# Redesigning a minibinder for an AsnC-type HTH protein

The target is an HTH asnC-type domain-containing protein from Pseudomonadota.

Target sequence: MNDLDRTDLKILRELAQDGRLGWRELAERINLTLTPTLRRVRRLEEEGYIQGYAARLDEGRLAGRMIAFVSVTLASQAEDVISRFEEQIALAPEVMSCFLMTGDADYSLRVVVRDLDDYHQFLTRTLTRIPGVAHIKSSFALKSILQRNAPPL

Starting binder: GLKMELYIRRDKRTGLVLTEVILVYKDLETYINFGVETEAEARRVAMKFYEARLANVEEEERQ

Co-folded model of the target and the binder:
């Protein structure tokens, strides 16, 4: 059973579009007065449905317009090999996401760099130095079609 | 030693020269798939990947 009602979902939709929305304006959009609106928002925050508020940054202008999707296969599933890989990935700021995968590769990474020269430095400095890595397969996004910042609500 | 294989083809869908660089040293295989506008550029970029990896390998072997 869903703990969220229609009004809660509407709050989430509004804040997903504009996290700087004033509380009075939010209240108007959801047809409530200010006090019940703030109570609902506080509850959504306390229960973890709203994990925080942050600026949406232009990744391409600030970090680089080249996106690499990198598949990594480890030579072993030993716990120390896995832990060391994940620790090293956490230290690499170019890695925007890292997922443990089903299928042929163990991990899938999204890496943002400025150009191919920048990518080869990342590859040789970071991935190829991690013990236990057996395969690294890199592909580059030619075009960004769609990127969403909120789940369907 | 460090081995390199290079596969180059022009892709009619994108108009790009799609290139796969395969670098193999000991137990590590690295596959880099990228697209550029010309075969000359593809070979130049592939060589940069090779040279960067080779420098790394040479440093590792000194230690």
């Amino acid at each position: 059973m869903n703990d969220l009602d229609r009004t809660d979902l509407k709050i989430l939709r509004e804040l997903a579009q504009d996290g700087r929305l004033g509380w009075r304006e939010l209240a108007e959009r959801i047809n409530l007065t200010l006090t019940p609106t703030l109570r609902r928002v506080r509850r959504l925050e306390e229960e973890g449905y709203i994990q925080g508020y942050a600026a949406r940054l232009d990744e391409g202008r600030l970090a680089g317009r080249m996106i690499a999707f990198v598949s990594v296969t480890l030579a072993s599933q030993a716990e120390d090999v896995i832990s060391r890989f994940e620790e090293q990935i956490a230290l690499a700021p170019e890695v925007m996401s890292c997922f443990l995968m089903t299928g042929d590769a163990d991990y899938s990474l999204r890496v943002v760099v400025r150009d191919l020269d920048d990518y080869h430095q990342f590859l040789t400095r970071t991935l190829t130095r991690i013990p236990g890595v057996a395969h690294i397969k890199s592909s580059f996004a030619l075009k960004s079609i769609l990127q969403r910042n909120a789940p369907p609500l | 030693g460090l081995k390199m294989e290079l596969y180059i083809r022009r892709d009619k869908r994108t108009g790009l020269v799609l290139t796969e660089v395969i670098l193999v040293y000991k137990d590590l295989e690295t596959y880099i798939n990228f697209g550029v506008e010309t075969e000359a550029e593809a070979r130049r970029v592939a060589m940069k990947f090779y040279e960067a990896r080779l420098a790394n390998v040479e440093e590792e072997e000194r230690q």

Every structure and binding effect described here is a computational prediction, not a measurement.

## D27N

What happens when Asp27, in a binder loop, becomes an uncharged asparagine? Predicted binding is essentially unchanged. Either residue only grazes the target's Val133 and Ala134, so the charge seems to matter little here. The binder's Ala52 loses contact with target His120, at no evident cost. The starting design remains the template, the best design so far, on which each trial builds.

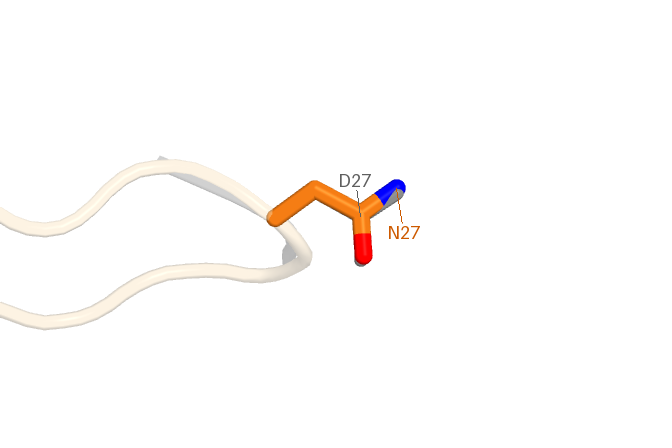
D27N, with no target residue near enough to draw; close-ups show the old side chain in gray, the new one in orange and any target residues in blue. Each close-up shows one of several predicted models, with close polar atoms joined by dashes; the text follows the consensus of the predictions, so the two can differ.

## N56Q

How does a longer amide fare at position 56 of the binder's helix? The modelled interaction gets stronger. Asn56 hydrogen-bonds to the target's Arg129 and the backbone of Thr124. Gln56 keeps the backbone bond and switches from Arg129 to Thr128, while the salt bridge between binder Glu59 and target Arg129 disappears. The extra methylene probably helps the amide fit between the threonines. N56Q enters the template.

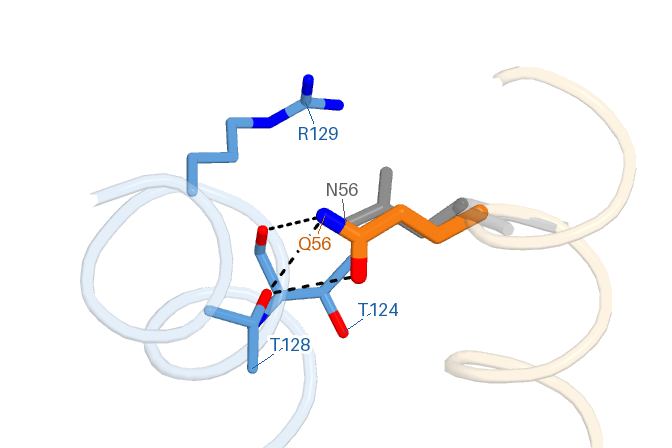
N56Q with target residues Thr124, Thr128 and Arg129.

## Y31W+N33D

What comes of putting tryptophan and aspartate in the binder's third strand? Predicted binding holds steady. Like tyrosine, Trp31 lies against the target's Lys137 and makes backbone hydrogen bonds with Ile136 and Ser138, but it also touches and hydrogen-bonds to His135. Asp33 keeps the backbone bond to target Ser138 and adds a salt bridge with Lys137. The new polar bonds may only repay the cost of displacing water. Neither replacement is kept.

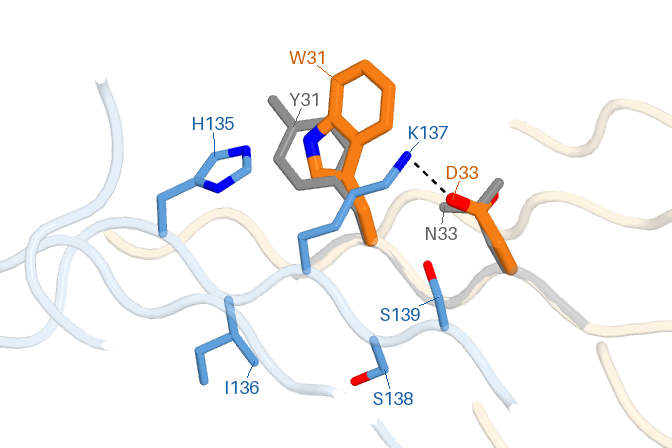
Y31W+N33D beside the target stretch from His135 to Ser139.

## L28V+Y31W

And if Trp31 is paired with a valine at binder loop position 28? The result is a predicted loss. Leu28 nestles among the target's Thr128, Val133, Ala134 and Ile136, whereas the shorter valine only brushes Val133 and Ala134. Trp31 makes the same contacts as in the previous trial, so the lost nonpolar packing at 28 is the likelier cause. The template stands.

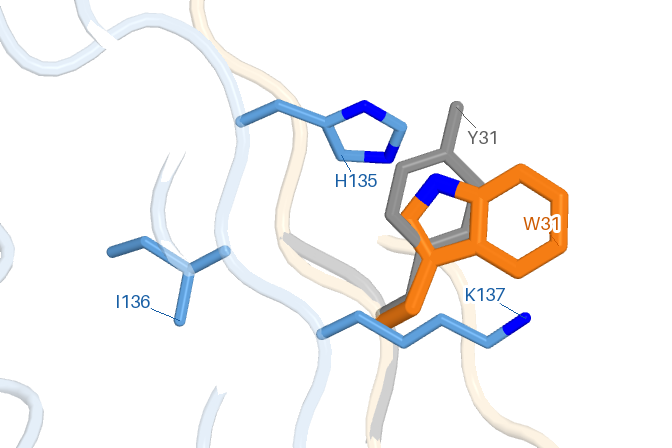
Y31W with target residues His135, Ile136 and Lys137.

## K3E+D27E

Do glutamates at binder positions 3 and 27 make a difference? The prediction hardly moves. Position 3, in the first strand, has no lasting target contact with either charge, and Glu27 skims the target's Val133 and Ala134 just as aspartate does. Both seem too peripheral for these replacements to matter, and neither is adopted.

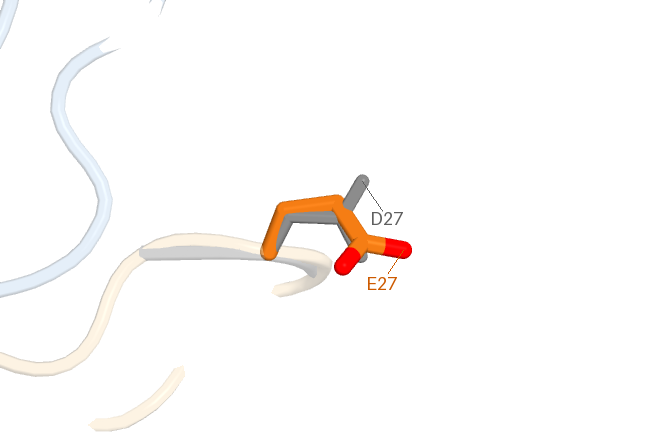
D27E, with no target residue close enough to show.

## E29A+T30I

What about alanine and isoleucine early in the binder's third strand? Predicted binding is stronger. Ala29 preserves the backbone hydrogen bonds to the target's Ala134 and Ile136, giving up glutamate's contact with His135. Thr30 touches target Leu123 and Ile136, and Ile30 keeps only Ile136.

Contacts alone don't explain the gain. Isoleucine may suit this nonpolar spot better than a hydroxyl-bearing threonine, but the trial cannot separate the replacements. Both join the template.

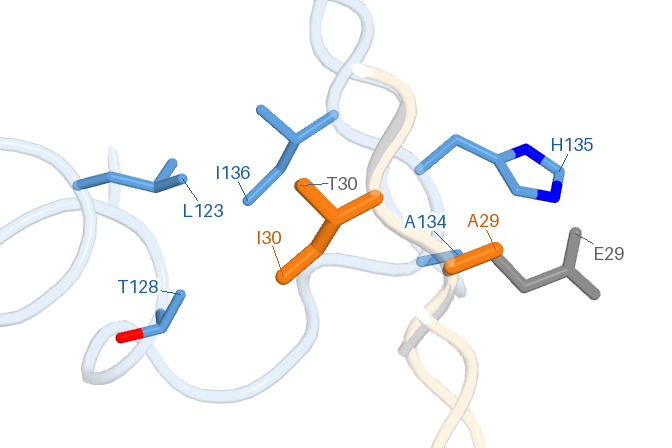
E29A+T30I with target residues Leu123, Thr128, Ala134, His135 and Ile136.

## D27L+L28V+Q56N

How does the binder respond to leucine and valine in the loop, with asparagine back at 56? The modelled interaction gets weaker. Leu27 makes only glancing contact with target Ala134, and Val28 again falls short of Thr128 and Ile136. Asn56 bonds to target Thr128 but loses glutamine's hold on Thr124. Shortening at 28 and 56 could each contribute, in line with earlier trials. All three are dropped.

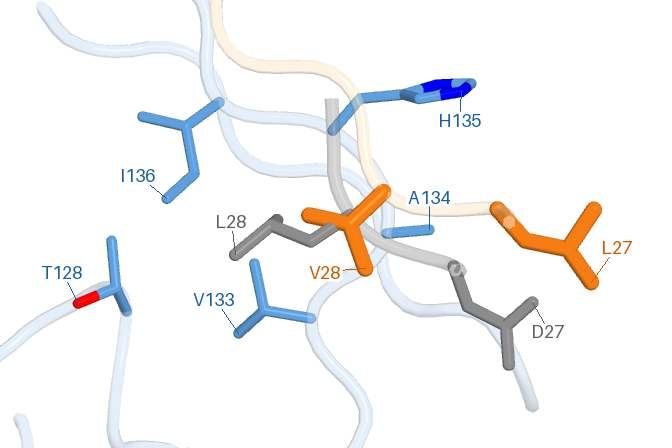
L28V and D27L near target Thr128 and the stretch from Val133 to Ile136.

## F49N

What does asparagine do in place of Phe49 in the binder's helix? Predicted binding is weaker. The phenyl ring rests against Tyr119, His120 and Leu123 on a target helix. Asn49 touches only His120, though it adds a hydrogen bond there. That bond apparently cannot make up for a broad nonpolar contact, so Phe49 stays.

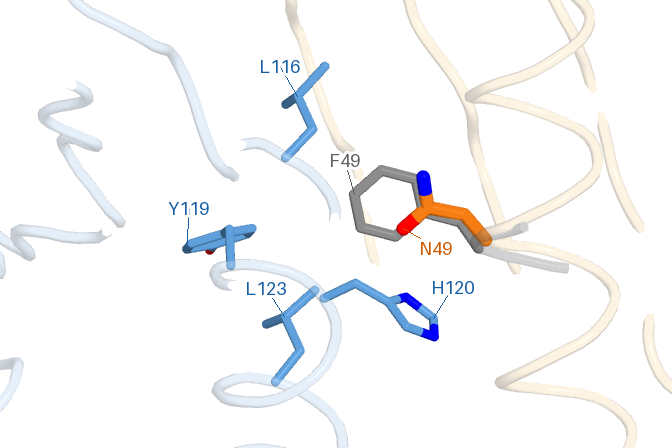
F49N with target residues Leu116, Tyr119, His120 and Leu123.

## G35A+V45R

What follows from alanine at binder strand position 35 and arginine at helix position 45? There is no clear predicted gain or loss. Ala35 just reaches the target's Leu142, where glycine has no steady contact. Arg45 keeps valine's contact with target Leu116 and adds a salt bridge to Asp117, while binder Lys48 settles against target His120. The pairing looks sensible, but the template is unchanged.

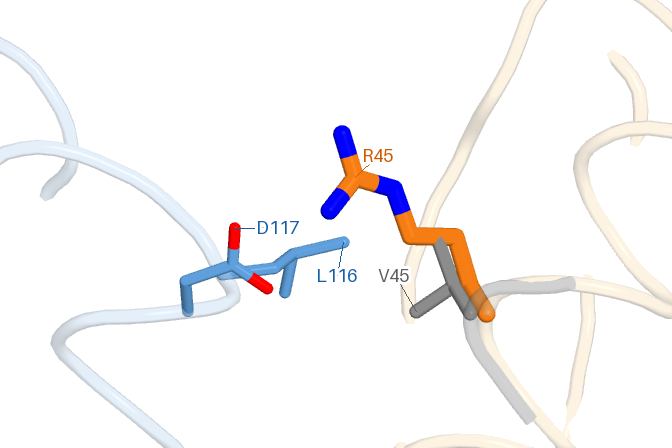
V45R with target residues Leu116 and Asp117.

## A29M+F49K+A52L

How do methionine in the binder's strand and lysine and leucine in its helix fare together? They bring a large predicted loss. The binder can no longer be placed reliably, so its new contacts are unknown. Lys49 puts a charge where a ring meets the target's Tyr119, His120 and Leu123. Leu52 may crowd target His120 and Thr124, which alanine lightly touches, and Met29 adds bulk to the paired strand. No single cause can be isolated, and all are discarded.

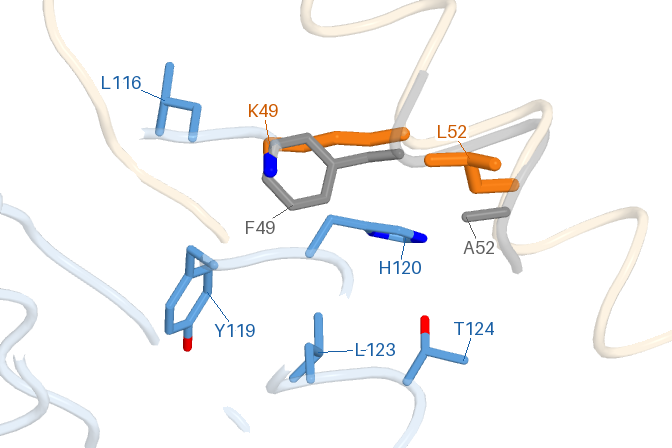
F49K and A52L with target residues Leu116, Tyr119, His120, Leu123 and Thr124.

## I30T+Y31L+V36M

What if the binder's third strand takes threonine, leucine and methionine? Predicted binding weakens. Thr30 still touches target Ile136. Leu31 retains the backbone bonds and the Lys137 contact, and also meets target His135. Met36, like valine, only brushes target Leu116, which exchanges binder Phe34 for Phe49 as a partner.

These shifts offer no clear explanation. A more polar residue at 30 is one candidate, since it partly undoes E29A+T30I. The template is retained.

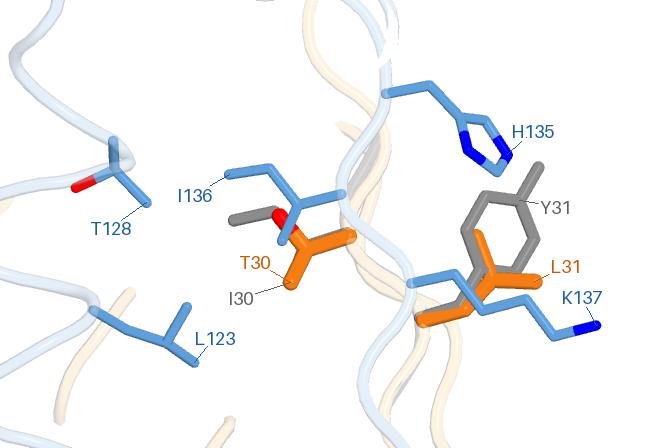
Y31L and I30T with target residues Leu123, Thr128, His135, Ile136 and Lys137.

## L18F+D27N

What does phenylalanine in the binder's second strand do alongside Asn27? This pair gives a predicted gain. Leu18 has no steady target contact, but the larger Phe18 reaches the target's Leu142, on a loop. Asn27 remains at the fringe of target Val133 and Ala134. Since D27N alone is neutral in the first trial, the new nonpolar contact is the more plausible source. Both are carried forward.

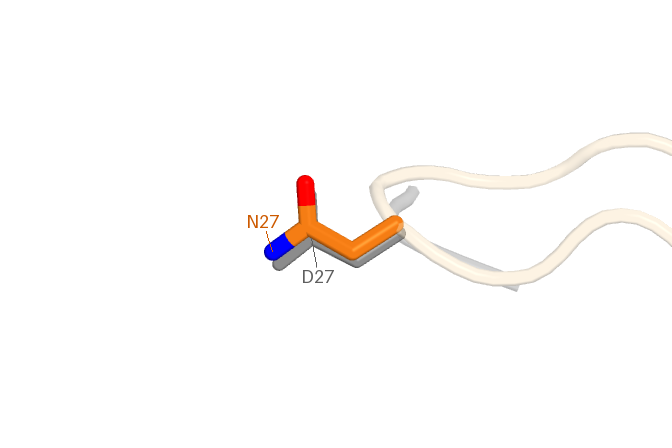
D27N, with no target residue within drawing range.

## Y25G+G35A+V45R

How do Ala35 and Arg45 fare with a glycine at binder loop position 25? The modelled interaction strengthens. Ala35 again grazes target Leu142, and Arg45 touches Leu116 while forming a salt bridge with Asp117. Binder Leu28 and Lys48 gain contact with target His135 and His120 respectively, while binder Leu16 leaves target Leu142 and Phe49 leaves Tyr119.

Neither Tyr25 nor Gly25 has a steady target contact. G35A+V45R is neutral on an earlier template, so glycine may help the loop settle, or the intervening replacements may matter. The template takes all three.

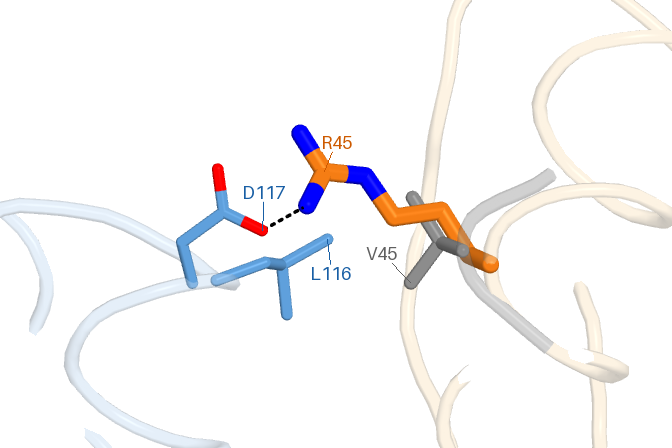
V45R beside target Leu116 and Asp117.

## Q56S

What is the effect of serine at binder helix position 56? It is a predicted loss. Gln56 hydrogen-bonds to the target's Thr128 and the backbone of Thr124, but serine makes only faint contact with Thr124. With glutamine also ahead of asparagine, this site seems to need reach as well as polarity. Gln56 is kept.

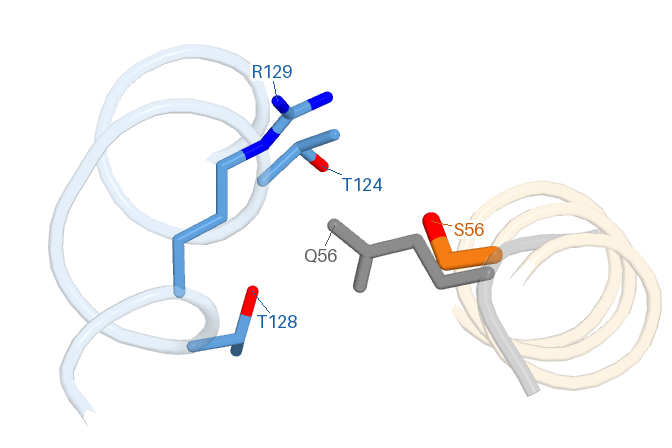
Q56S with target residues Thr124, Thr128 and Arg129.

## N27Y+R53I

What about tyrosine in the binder's loop and isoleucine at helix position 53? Predicted binding gets weaker. Tyr27 only skims the target's Val133 and Ala134, and Ile53 brushes Thr124 as well as Thr128, which arginine already grazes. More tellingly, binder Leu28 loses target Thr128, His135 and Ile136. New contacts from binder Ala29, Lys48 and Phe49 apparently don't compensate. Either replacement could be unseating the leucine, and neither is retained.

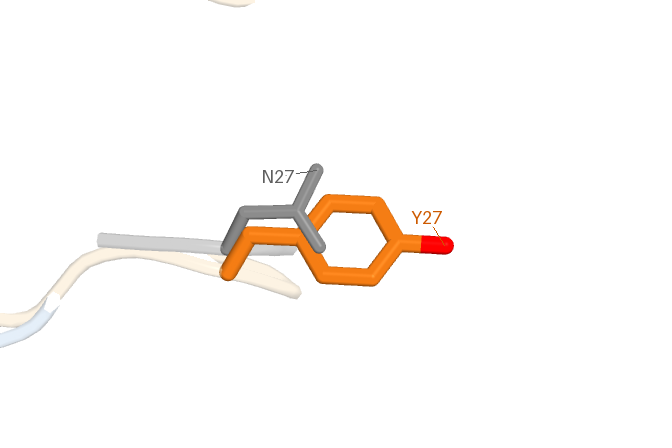
N27Y, with no target residue near enough to appear.

## N33M

Does methionine at binder strand position 33 change anything? The modelled interaction stays about level. Met33 loses asparagine's contact with target Ser139 but keeps the backbone hydrogen bond to Ser138. Aspartate preserves that bond too, suggesting that the backbone does most of the work here. The template keeps Asn33.

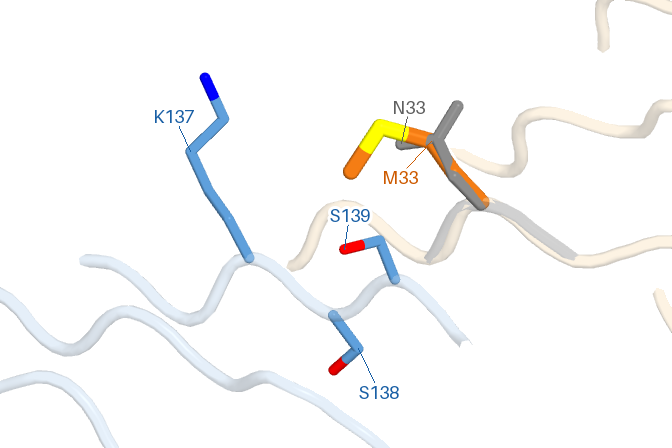
N33M with target residues Lys137, Ser138 and Ser139.

## L28N+F34Q

What happens with amides at binder loop position 28 and strand position 34? Predicted binding is much weaker. Leu28 contacts the target's Thr128 and the run from Val133 to Ile136, of which Asn28 keeps only Ala134. Phe34 spans target Leu116 and Phe140, while Gln34 keeps only Phe140. Polar groups probably make poor substitutes in these largely nonpolar patches, though each one's share is unknown. The pair is rejected.

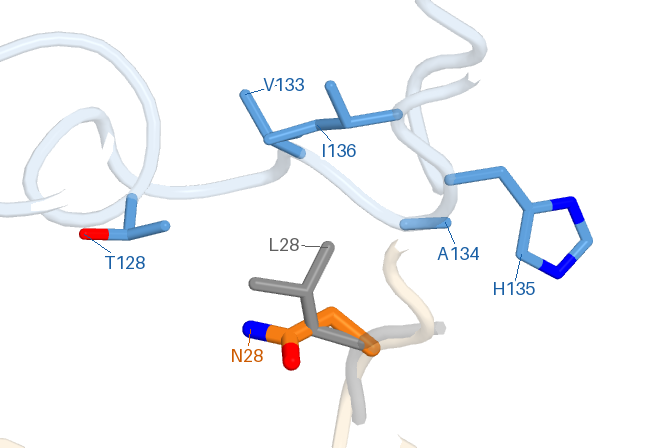
L28N with target Thr128 and the stretch from Val133 to Ile136.

## I32D+K48P

How do aspartate at binder strand position 32 and proline at helix position 48 fare? The predicted loss is large. No dependable bound arrangement emerges, so any explanation rests on the old contacts. Ile32 sits lightly against the target's Leu123, Ser138 and Phe140, a mostly nonpolar setting ill suited to a charge. Proline removes Lys48's salt bridge with target Asp117 and may distort the binder's helix. Neither is carried forward.

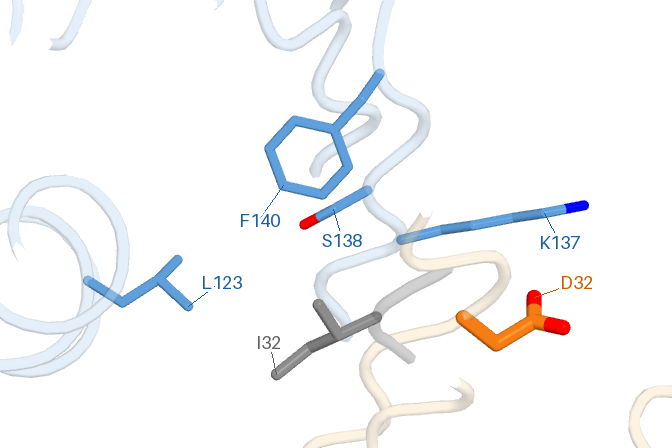
I32D with target residues Leu123, Lys137, Ser138 and Phe140.

## I32V

What does valine do at binder position 32? Predicted binding is about the same. Where isoleucine lightly touches the target's Leu123, Ser138 and Phe140, valine rests against Phe140, and binder Phe49 picks up target Leu116. Both side chains are nonpolar and β-branched, which likely makes them interchangeable in this strand. Ile32 stays.

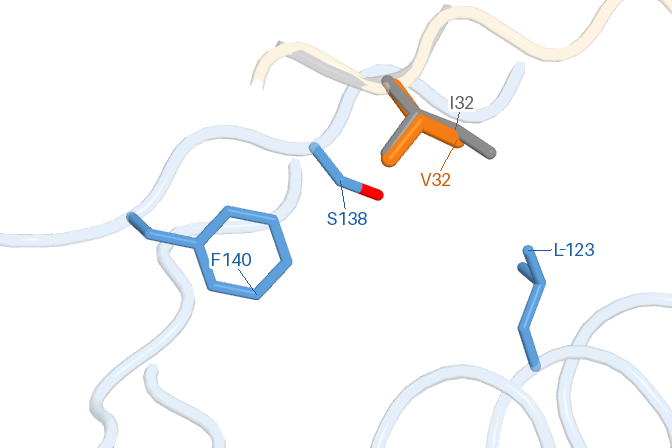
I32V with target residues Leu123, Ser138 and Phe140.

## The resulting design

The best design overall carries L18F+Y25G+D27N+E29A+T30I+G35A+V45R+N56Q. Its predicted binding is far stronger than the starting binder's, and its interface is modelled with confidence.

Final binder: GLKMELYIRRDKRTGLVFTEVILVGKNLAIYINFAVETEAEARRRAMKFYEARLAQVEEEERQ

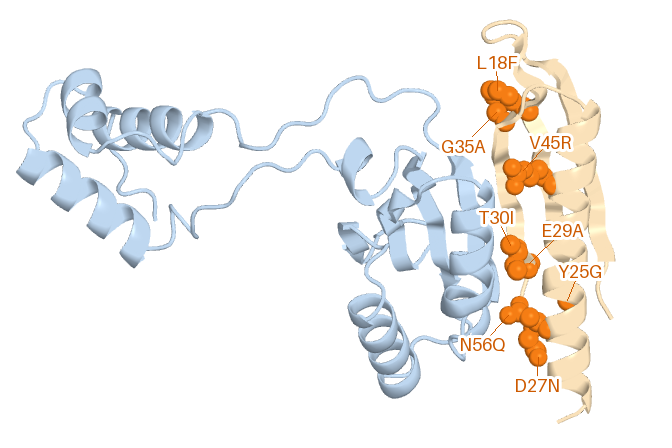
The whole final complex, with the target in pale blue, the binder in pale orange and side chains that differ from the start as orange spheres.

## What this target wants from a binder

The predictions favor a binder strand that pairs with the target's own, with the backbone at positions 29, 31 and 33 bonding to target Ala134, Ile136 and Ser138. Side chains at 31 and 33 seem to allow some variety, and extra polar bonds there bring no evident predicted gain.

Around that strand, they favor nonpolar side chains. Binder Leu28 fills the patch between target Thr128 and Ile136, Ile30 meets Ile136, and position 32 takes isoleucine or valine. Phenylalanines at 18, 34 and 49 cover, respectively, target Leu142, Leu116 with Phe140, and His120 with Leu123.

On the binder's helix, the favored design has Arg45 and Lys48 facing target Asp117, a small Ala52 beside His120, and Gln56, long enough to bond with both Thr124 and Thr128.

The predictions argue against shortening binder residues 28 or 56, or trading the ring at 49 for a polar group. On the evidence of combined replacements, they also discourage polar or charged side chains at 28, 32 and 34, proline in the helix, and changes that dislodge Leu28.